# Recognizing a mixed surface on elongation factor P

The site considered here, on bacterial elongation factor P, posed a problem of mixed chemistry. Nonpolar side chains on β-strands lay beside acidic loops, so a binder had to cover a greasy surface while accommodating charges that are costly to remove from water.

Target sequence: MIATDLKTGRIYQENGQPLQVIKYEHIKVSRGSANVKVRVRNLITGQVLDKGYIATAKVEDADVQTKTTQYLYNDGSYIFMDPTTFEQFSISEDVLGKAADFLIEGEKAIVQYFDGRPISVDLPASLVFEIQYTEPGYKGNTVTNVQKEATLTNGTVVKVPIFIKIGDKIKVDTRSGEYISKA

Starting minibinder, 63 residues: QNKSEYSKEELEEELKPAFFILKFMSKHYYENKGKNPKLAERLRKGQERVIEEIIELAEEYKQ

Computed backbone of the complex, before any changes:
């Protein structure tokens, strides 16, 4: 494909990096200037970059697919299973980002692939976790929005209202890491 | 309407990933249970969740 094909939402690659167009601009030719400007997101690094091309410049298509997978465990690597082939594969902590803190063994994860390798992971927007440890809350005339730390059974630490106790189940926003509600 | 009766083969395909998960978690549990008790406990809890899913699916198809 060529640079004028890079409309918003299109995915192409450059130097082995998958780039998704978030803004497209076709500019009139001026002396020595690029004819197409795009703002892109690198789907591996998350970086937003500006790129310029001559309108007829050849650009390489990128094979980007999404697939629902299942998380198995962490034994030093985060291991997932493809539900159609049953093959195990790992996803690095860099690709997982904050999602690594909210993985639940056996739970679904949506994985974006580039050339057959995982590049990003989305979890359900909220998931339920059990409190393994938290200090007893202070009771009395304390302001209701006072929070304390709690350790989930997966080892992740989140802030919770003071009324939460050991053994409680809570909903957590998997993108922000914030307490939503008691489950 | 009566999906469970019509889709016995579909039930088997939906359960297949769950049984592979249990197989892999069980193998990993026995390979590591004396070495990493925190991982072993997480695996055991994960197996419980997957078993609950299997039971839920099977109950849907019994009706």
């Amino acid at each position: 494909m060529i640079a004028t094909d890079l409309k918003t939402g299109r995915i192409y690659q450059e130097n082995g990096q998958p780039l998704q167009v978030i803004k497209y601009e076709h500019i009139k030719v001026s002396r020595g200037s690029a004819n197409v400007k795009v703002r892109v997101r690198n789907l591996i690094t998350g970086q937003v970059l500006d790129k310029g091309y001559i309108a007829t410049a050849k650009v390489e298509d990128a094979d980007v697919q999404t697939k629902t997978t299942q998380y198995l465990y962490n034994d030093g690597s985060y291991i997932f299973m493809d539900p159609t082939t049953f093959e195990q594969f790992s996803i690095s902590e860099d690709v997982l980002g904050k999602a690594a803190d909210f993985l639940i063994e056996g739970e679904k994860a949506i994985v974006q692939y580039f050339d057959g390798r995982p590049i990003s992971v989305d979890l359900p927007a909220s998931l339920v976790f059990e409190i393994q440890y938290t200090e007893p809350g202070y009771k009395g005339n304390t302001v209701t929005n006072v929070q304390k730390e709690a350790t989930l059974t997966n080892g992740t630490v989140v802030k919770v209202p003071i009324f939460i106790k050991i053994g409680d189940k809570i909903k957590v926003d998997t993108r922000s890491g914030e307490y939503i509600s008691k489950a | 309407q009566n999906k469970s009766e019509y889709s016995k083969e579909e039930l088997e395909e939906e359960l297949k990933p769950a049984f592979f998960i249990l197989k892999f978690m069980s193998k990993h549990y026995y390979e590591n249970k004396g070495k990493n008790p925190k991982l072993a406990e997480r695996l055991r809890k994960g197996q419980e969740r997957v078993i609950e899913e299997i039971i839920e699916l099977a109950e849907e198809y019994k009706q």

Two binder helices met the site. The first laid F20, I21, F24 and M25 across the target's L72, M81 and F86, while the second brought R42 and R49 to the target's E105. Each round mutated the best design so far, called the current lead. All structures and outcomes were computed, and none was confirmed by experiment.

## Round 1. H28F

Applied to the starting design, H28F strongly disfavored predicted binding. On the binder's first helix, H28 had rested against the target's Y73 and D75. The variant could not be placed reliably on the target, so its contacts were unknown. A larger, wholly nonpolar ring may have been a poor neighbor for the aspartate. The starting design remained the lead.

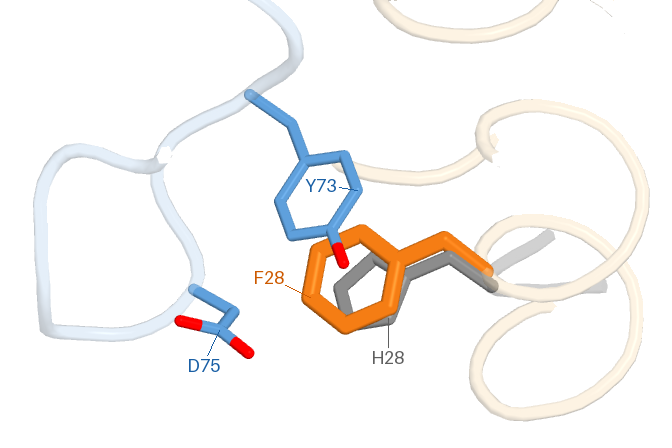
H28F overlaid on the earlier pose near target Y73 and D75, with the old side chain gray, the new one orange and target residues blue. Here and below, any dashes link polar atoms that lie close in one sampled model; a bond that most other predictions lack is treated as absent in the text.

## Round 2. F24R, H28M, L39F and K45L

Once F24R, H28M, L39F and K45L were introduced, the modelled interaction weakened greatly, and the lead stood. Binder F24 had covered target L72, M81 and Q88. Binder H28 and L39 had both met target D75, while K45 only grazed target E130 and T153. No dependable arrangement emerged for the variant. Placing a charge on the nonpolar patch was a plausible liability, although its effect was not isolated.

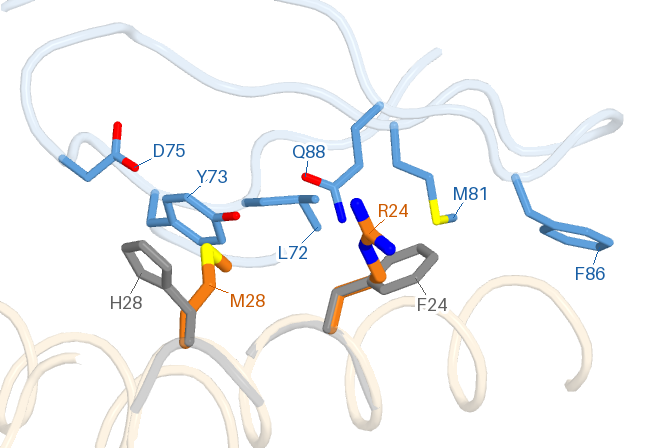
F24R and H28M overlaid on the earlier pose, with target L72, Y73, D75, M81 and Q88.

## Round 3. R42A

The model suggested that R42A severely hindered recognition of the target. From the binder's second helix, R42 had formed a salt bridge with target E105 and lain against target N154. Alanine offered neither the charge nor the reach, which probably explained why no convincing complex was found. The arginine was kept.

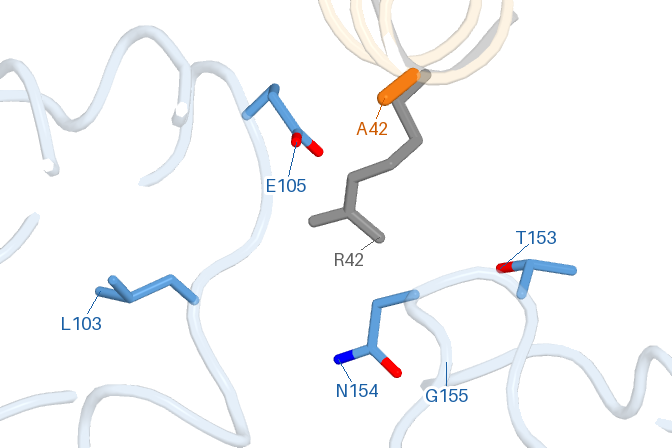
R42A overlaid on the earlier pose, beside target L103, E105 and N154.

## Round 4. F20L

In predicted binding, the F20L variant was impaired, and it was set aside. Binder F20 had spanned target M81 and F86, whereas leucine retained only F86. The smaller, branched side chain apparently covered too little of this patch, despite being hydrophobic.

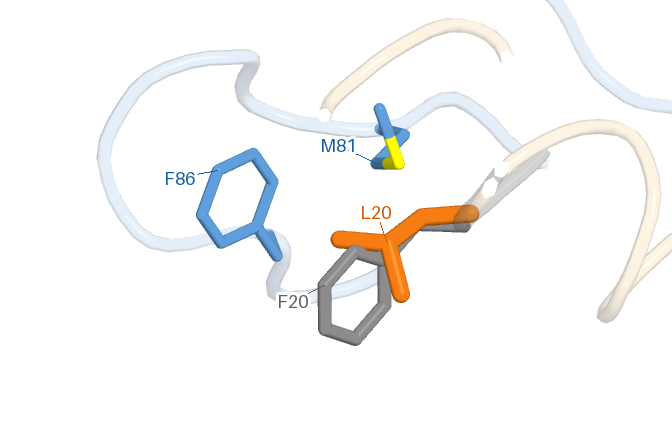
F20L beside target M81 and F86.

## Round 5. F20L and M25S

The computed affinity of the variant with F20L and M25S came out far behind that of the current lead, which was retained. Binder M25 had touched target L72 and E105, and the double mutant had no well-defined placement. Since F20L alone had cost less, the small, polar serine probably added to the damage by leaving target L72 less covered.

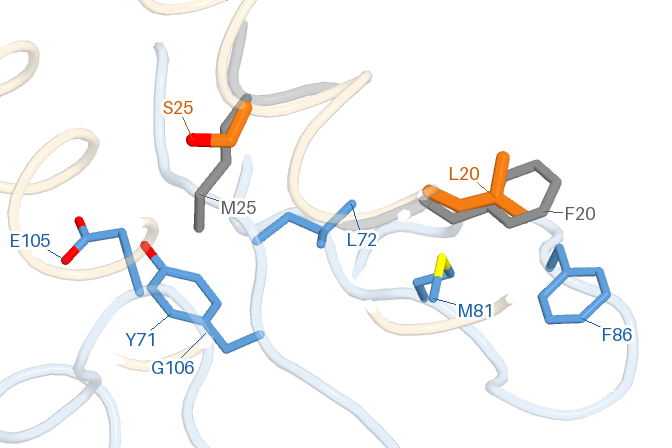
F20L and M25S with target L72, M81, F86 and E105.

## Round 6. F20L and R42H

Introducing F20L and R42H sharply lowered predicted binding, and neither was kept. The binder's position became uncertain, and the setback exceeded that of F20L alone. Histidine, shorter than arginine and mostly uncharged at neutral pH, presumably could not replace the salt bridge to target E105.

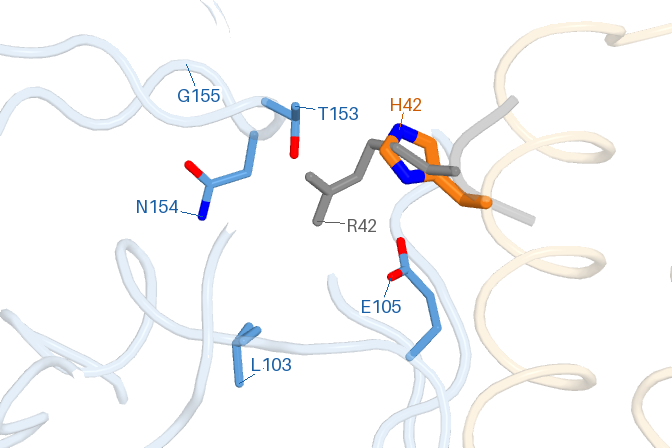
R42H near target L103, E105 and N154.

## Round 7. M25L

Applied to the current lead, M25L favored binding in the model and was carried forward. On the first helix, leucine preserved methionine's contact with target L72 but gave up the one with target E105. A compact hydrocarbon may have fitted the neighboring leucine without crowding the acidic group.

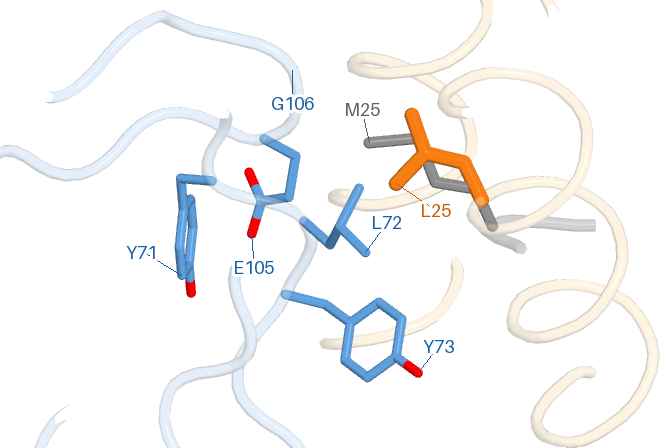
M25L among target L72, Y73 and E105.

## Round 8. K16L, I21Y, F24T and L39H

Once K16L, I21Y, F24T and L39H were introduced, the predicted interaction weakened, so the lead was unchanged. Binder L16 still met target F86. Binder Y21 gained hydrogen bonds to the target backbone at Y71, G106 and E107, but lost isoleucine's contact with target M81. Binder T24 kept target L72 while releasing M81 and Q88, and binder position 39 switched from target D75 to Y73.

Elsewhere, binder P17 gained a backbone hydrogen bond to target Q70, while binder H28 and R42 lost hydrogen bonds to target D75 and L103, respectively. The new polar contacts seemingly did not repay the combined losses.

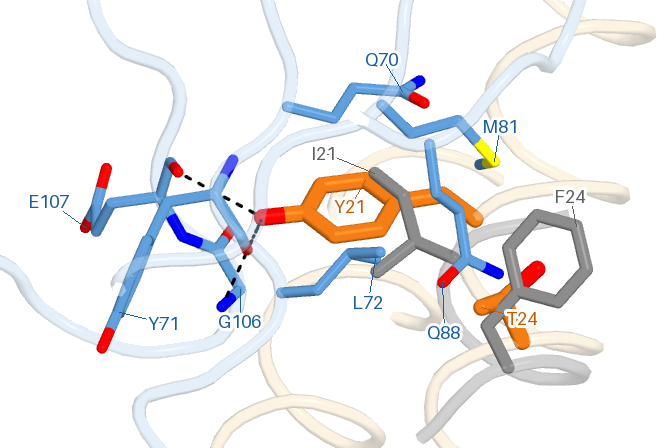
I21Y and F24T with target Y71, L72, M81, Q88, G106 and E107.

## Round 9. P17R

The model suggested that P17R greatly hindered recognition, and the mutation was dropped. On the first helix, arginine maintained proline's contact with target F86, reached target P83 and hydrogen-bonded to its backbone. Farther along, binder H28 disengaged from target D75. These changes did not clearly explain so large a penalty, although a bulky residue here may have disturbed the seating of the helix.

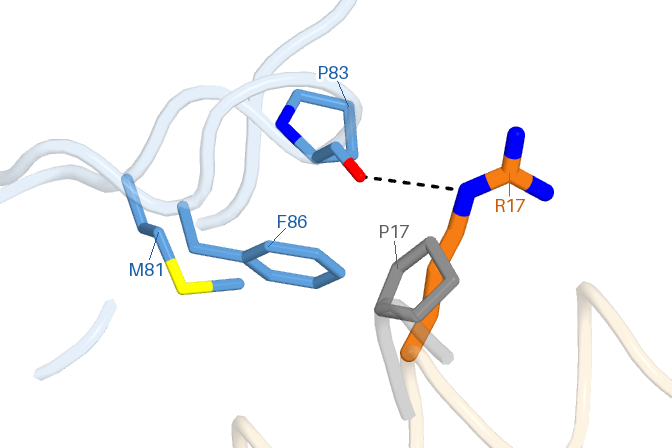
P17R beside target M81, P83 and F86.

## Round 10. P17A and K23L

In predicted binding, the variant with P17A and K23L was improved, and it became the current lead. Binder A17 lay against target P83, whereas proline had met target F86, and a salt bridge appeared between binder E14 and target K108. Binder position 23 made no lasting contact before or after. Alanine generally suits a helix better than proline, but neither mutation could be credited separately.

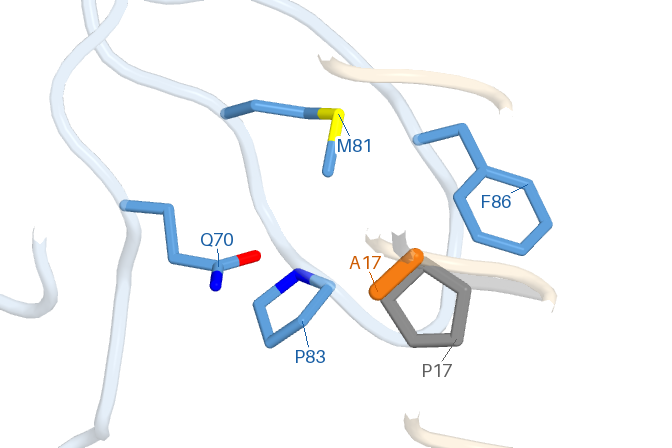
P17A with target Q70, M81, P83 and F86.

## Round 11. K16A, F20M, H28A and K33I

With K16A, F20M, H28A and K33I, computed affinity came out ahead of the current lead's, and all four were carried forward. Binder F20 had by then been resting on target F86 alone, and the flexible methionine engaged both M81 and F86. Binder A16 only brushed target F86, and binder A17 eased away from target P83. Binder A28 kept target Y73 but lacked histidine's hydrogen bond to target D75, while binder loop position 33 had no persistent contact in either form.

Better coverage by methionine was a plausible but unisolated contribution. The hydrogen bond was evidently dispensable in this combination.

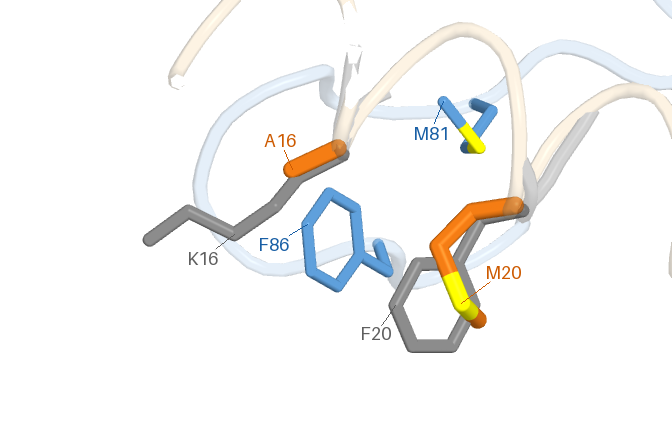
F20M and K16A beside target M81 and F86.

## Round 12. E14Q and K45Q

Introducing E14Q and K45Q left predicted binding essentially intact, and the lead was not replaced. The glutamines removed the salt bridges from binder E14 to target K108 and from binder K45 to target E130, while binder A17 regained target P83. These ion pairs probably contributed little, as often happens where water competes for the charges.

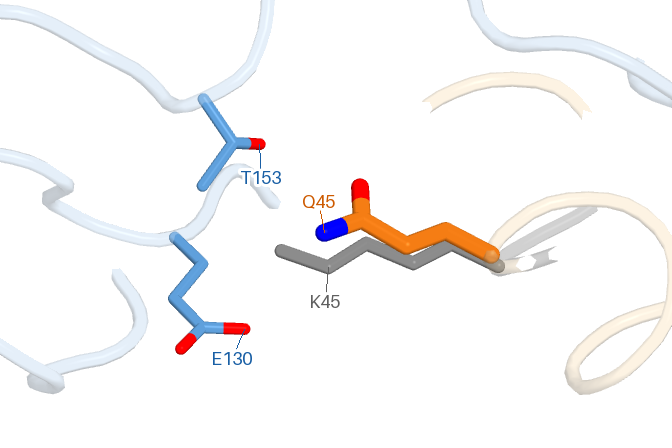
K45Q near target E130 and T153.

## Round 13. A17G and M20V

Applied to the current lead, A17G and M20V disfavored modelled binding and were discarded. Binder position 17 only skimmed the target with either residue. At binder position 20, valine held target F86 but lost M81, echoing leucine in round 4. Insufficient reach was a likely cause, although glycine may also have loosened the helix.

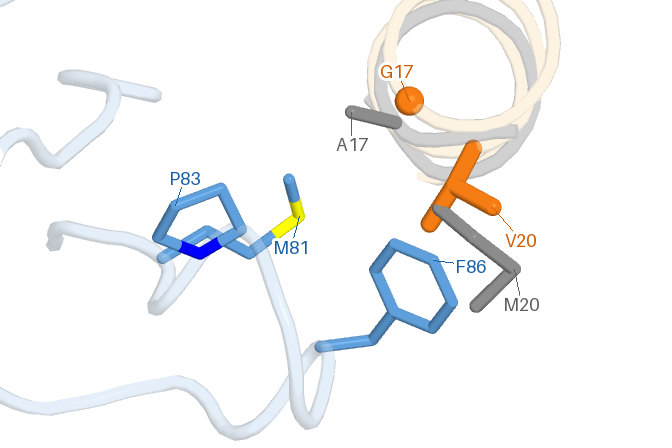
M20V and A17G with target M81, P83 and F86.

## Round 14. A17G, A28D, L39Q and R42L

Once A17G, A28D, L39Q and R42L were introduced, the computed interaction weakened drastically, and the lead stood. No trustworthy bound arrangement remained. Leucine could reproduce neither the salt bridge from binder R42 to target E105 nor its hydrogen bond to the backbone of target L103. Binder A28 and L39 had touched target Y73 and D75, respectively, so the new aspartate may also have been repelled by that acidic loop. The individual costs could not be separated.

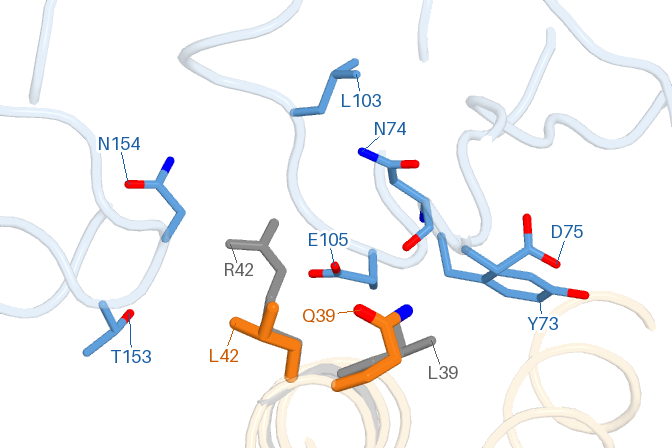
R42L and L39Q overlaid on the earlier pose, with target Y73, D75, L103, E105 and N154.

## Round 15. F24L, A28V, L39A and K45S

The model suggested that F24L, A28V, L39A and K45S together severely hindered recognition, and none was adopted. Binder L24 reached target L72 but no longer M81 or Q88, while binder V28 stayed on target Y73. Binder A39 and S45 lost target D75 and E130, respectively. Binder L43 also left target Y73, and binder R49 lost its salt bridge to target E105. Trimming several side chains at once appeared to loosen the hold of both helices.

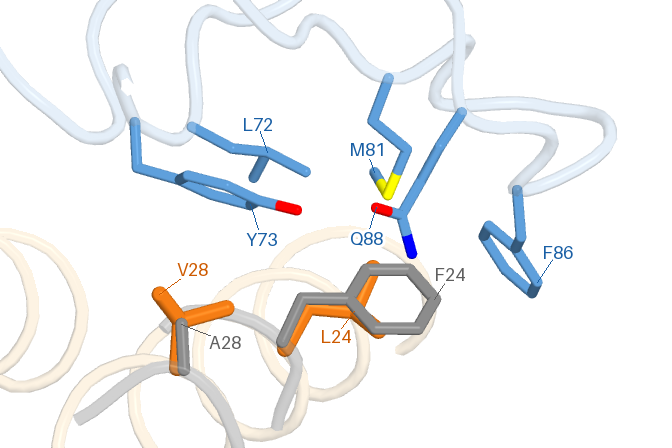
F24L and A28V among target L72, Y73, M81 and Q88.

## The resulting design

The best design overall came from round 11 and carried K16A, P17A, F20M, K23L, M25L, H28A and K33I. Its interface was modelled with confidence, and its predicted binding was far better than the starting design's.

Final sequence: QNKSEYSKEELEEELAAAFMILLFLSKAYYENIGKNPKLAERLRKGQERVIEEIIELAEEYKQ

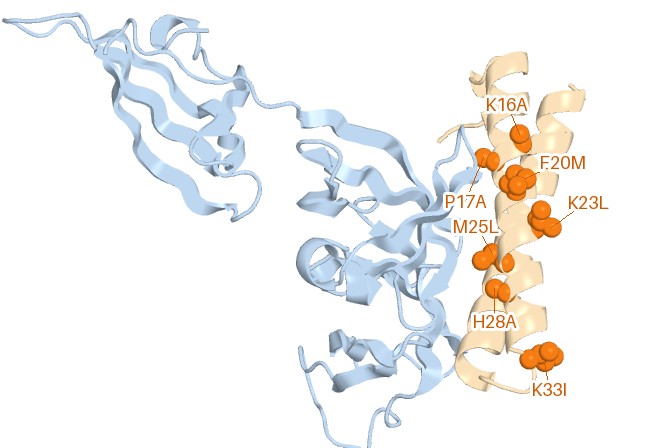
The final complex, with the target pale blue, the binder pale orange and side chains that differ from the start as orange spheres.

## What this target wants from a binder

The predictions favored continuous nonpolar coverage of target L72, M81 and F86, supplied by binder M20, I21, F24 and L25. Position 20 did best with a side chain long enough to span target M81 and F86, and position 25 with leucine. Keeping I21 and F24 was also favored, although they were only replaced in combinations. Alanine suited binder positions 16, 17 and 28.

On the second helix, the predictions favored arginine at position 42, paired with target E105, and every variant lacking it fell far behind. Binder R49 shared that glutamate, while L39 and L43 rested on target D75 and Y73. The salt bridges from binder E14 and K45 appeared optional.

The predictions argued against arginine at binder position 17, phenylalanine at 28 and shorter branched residues at 20. Less directly, they disfavored smaller or charged residues at 24 and serine at 25. Added hydrogen bonds did not by themselves signal stronger predicted binding.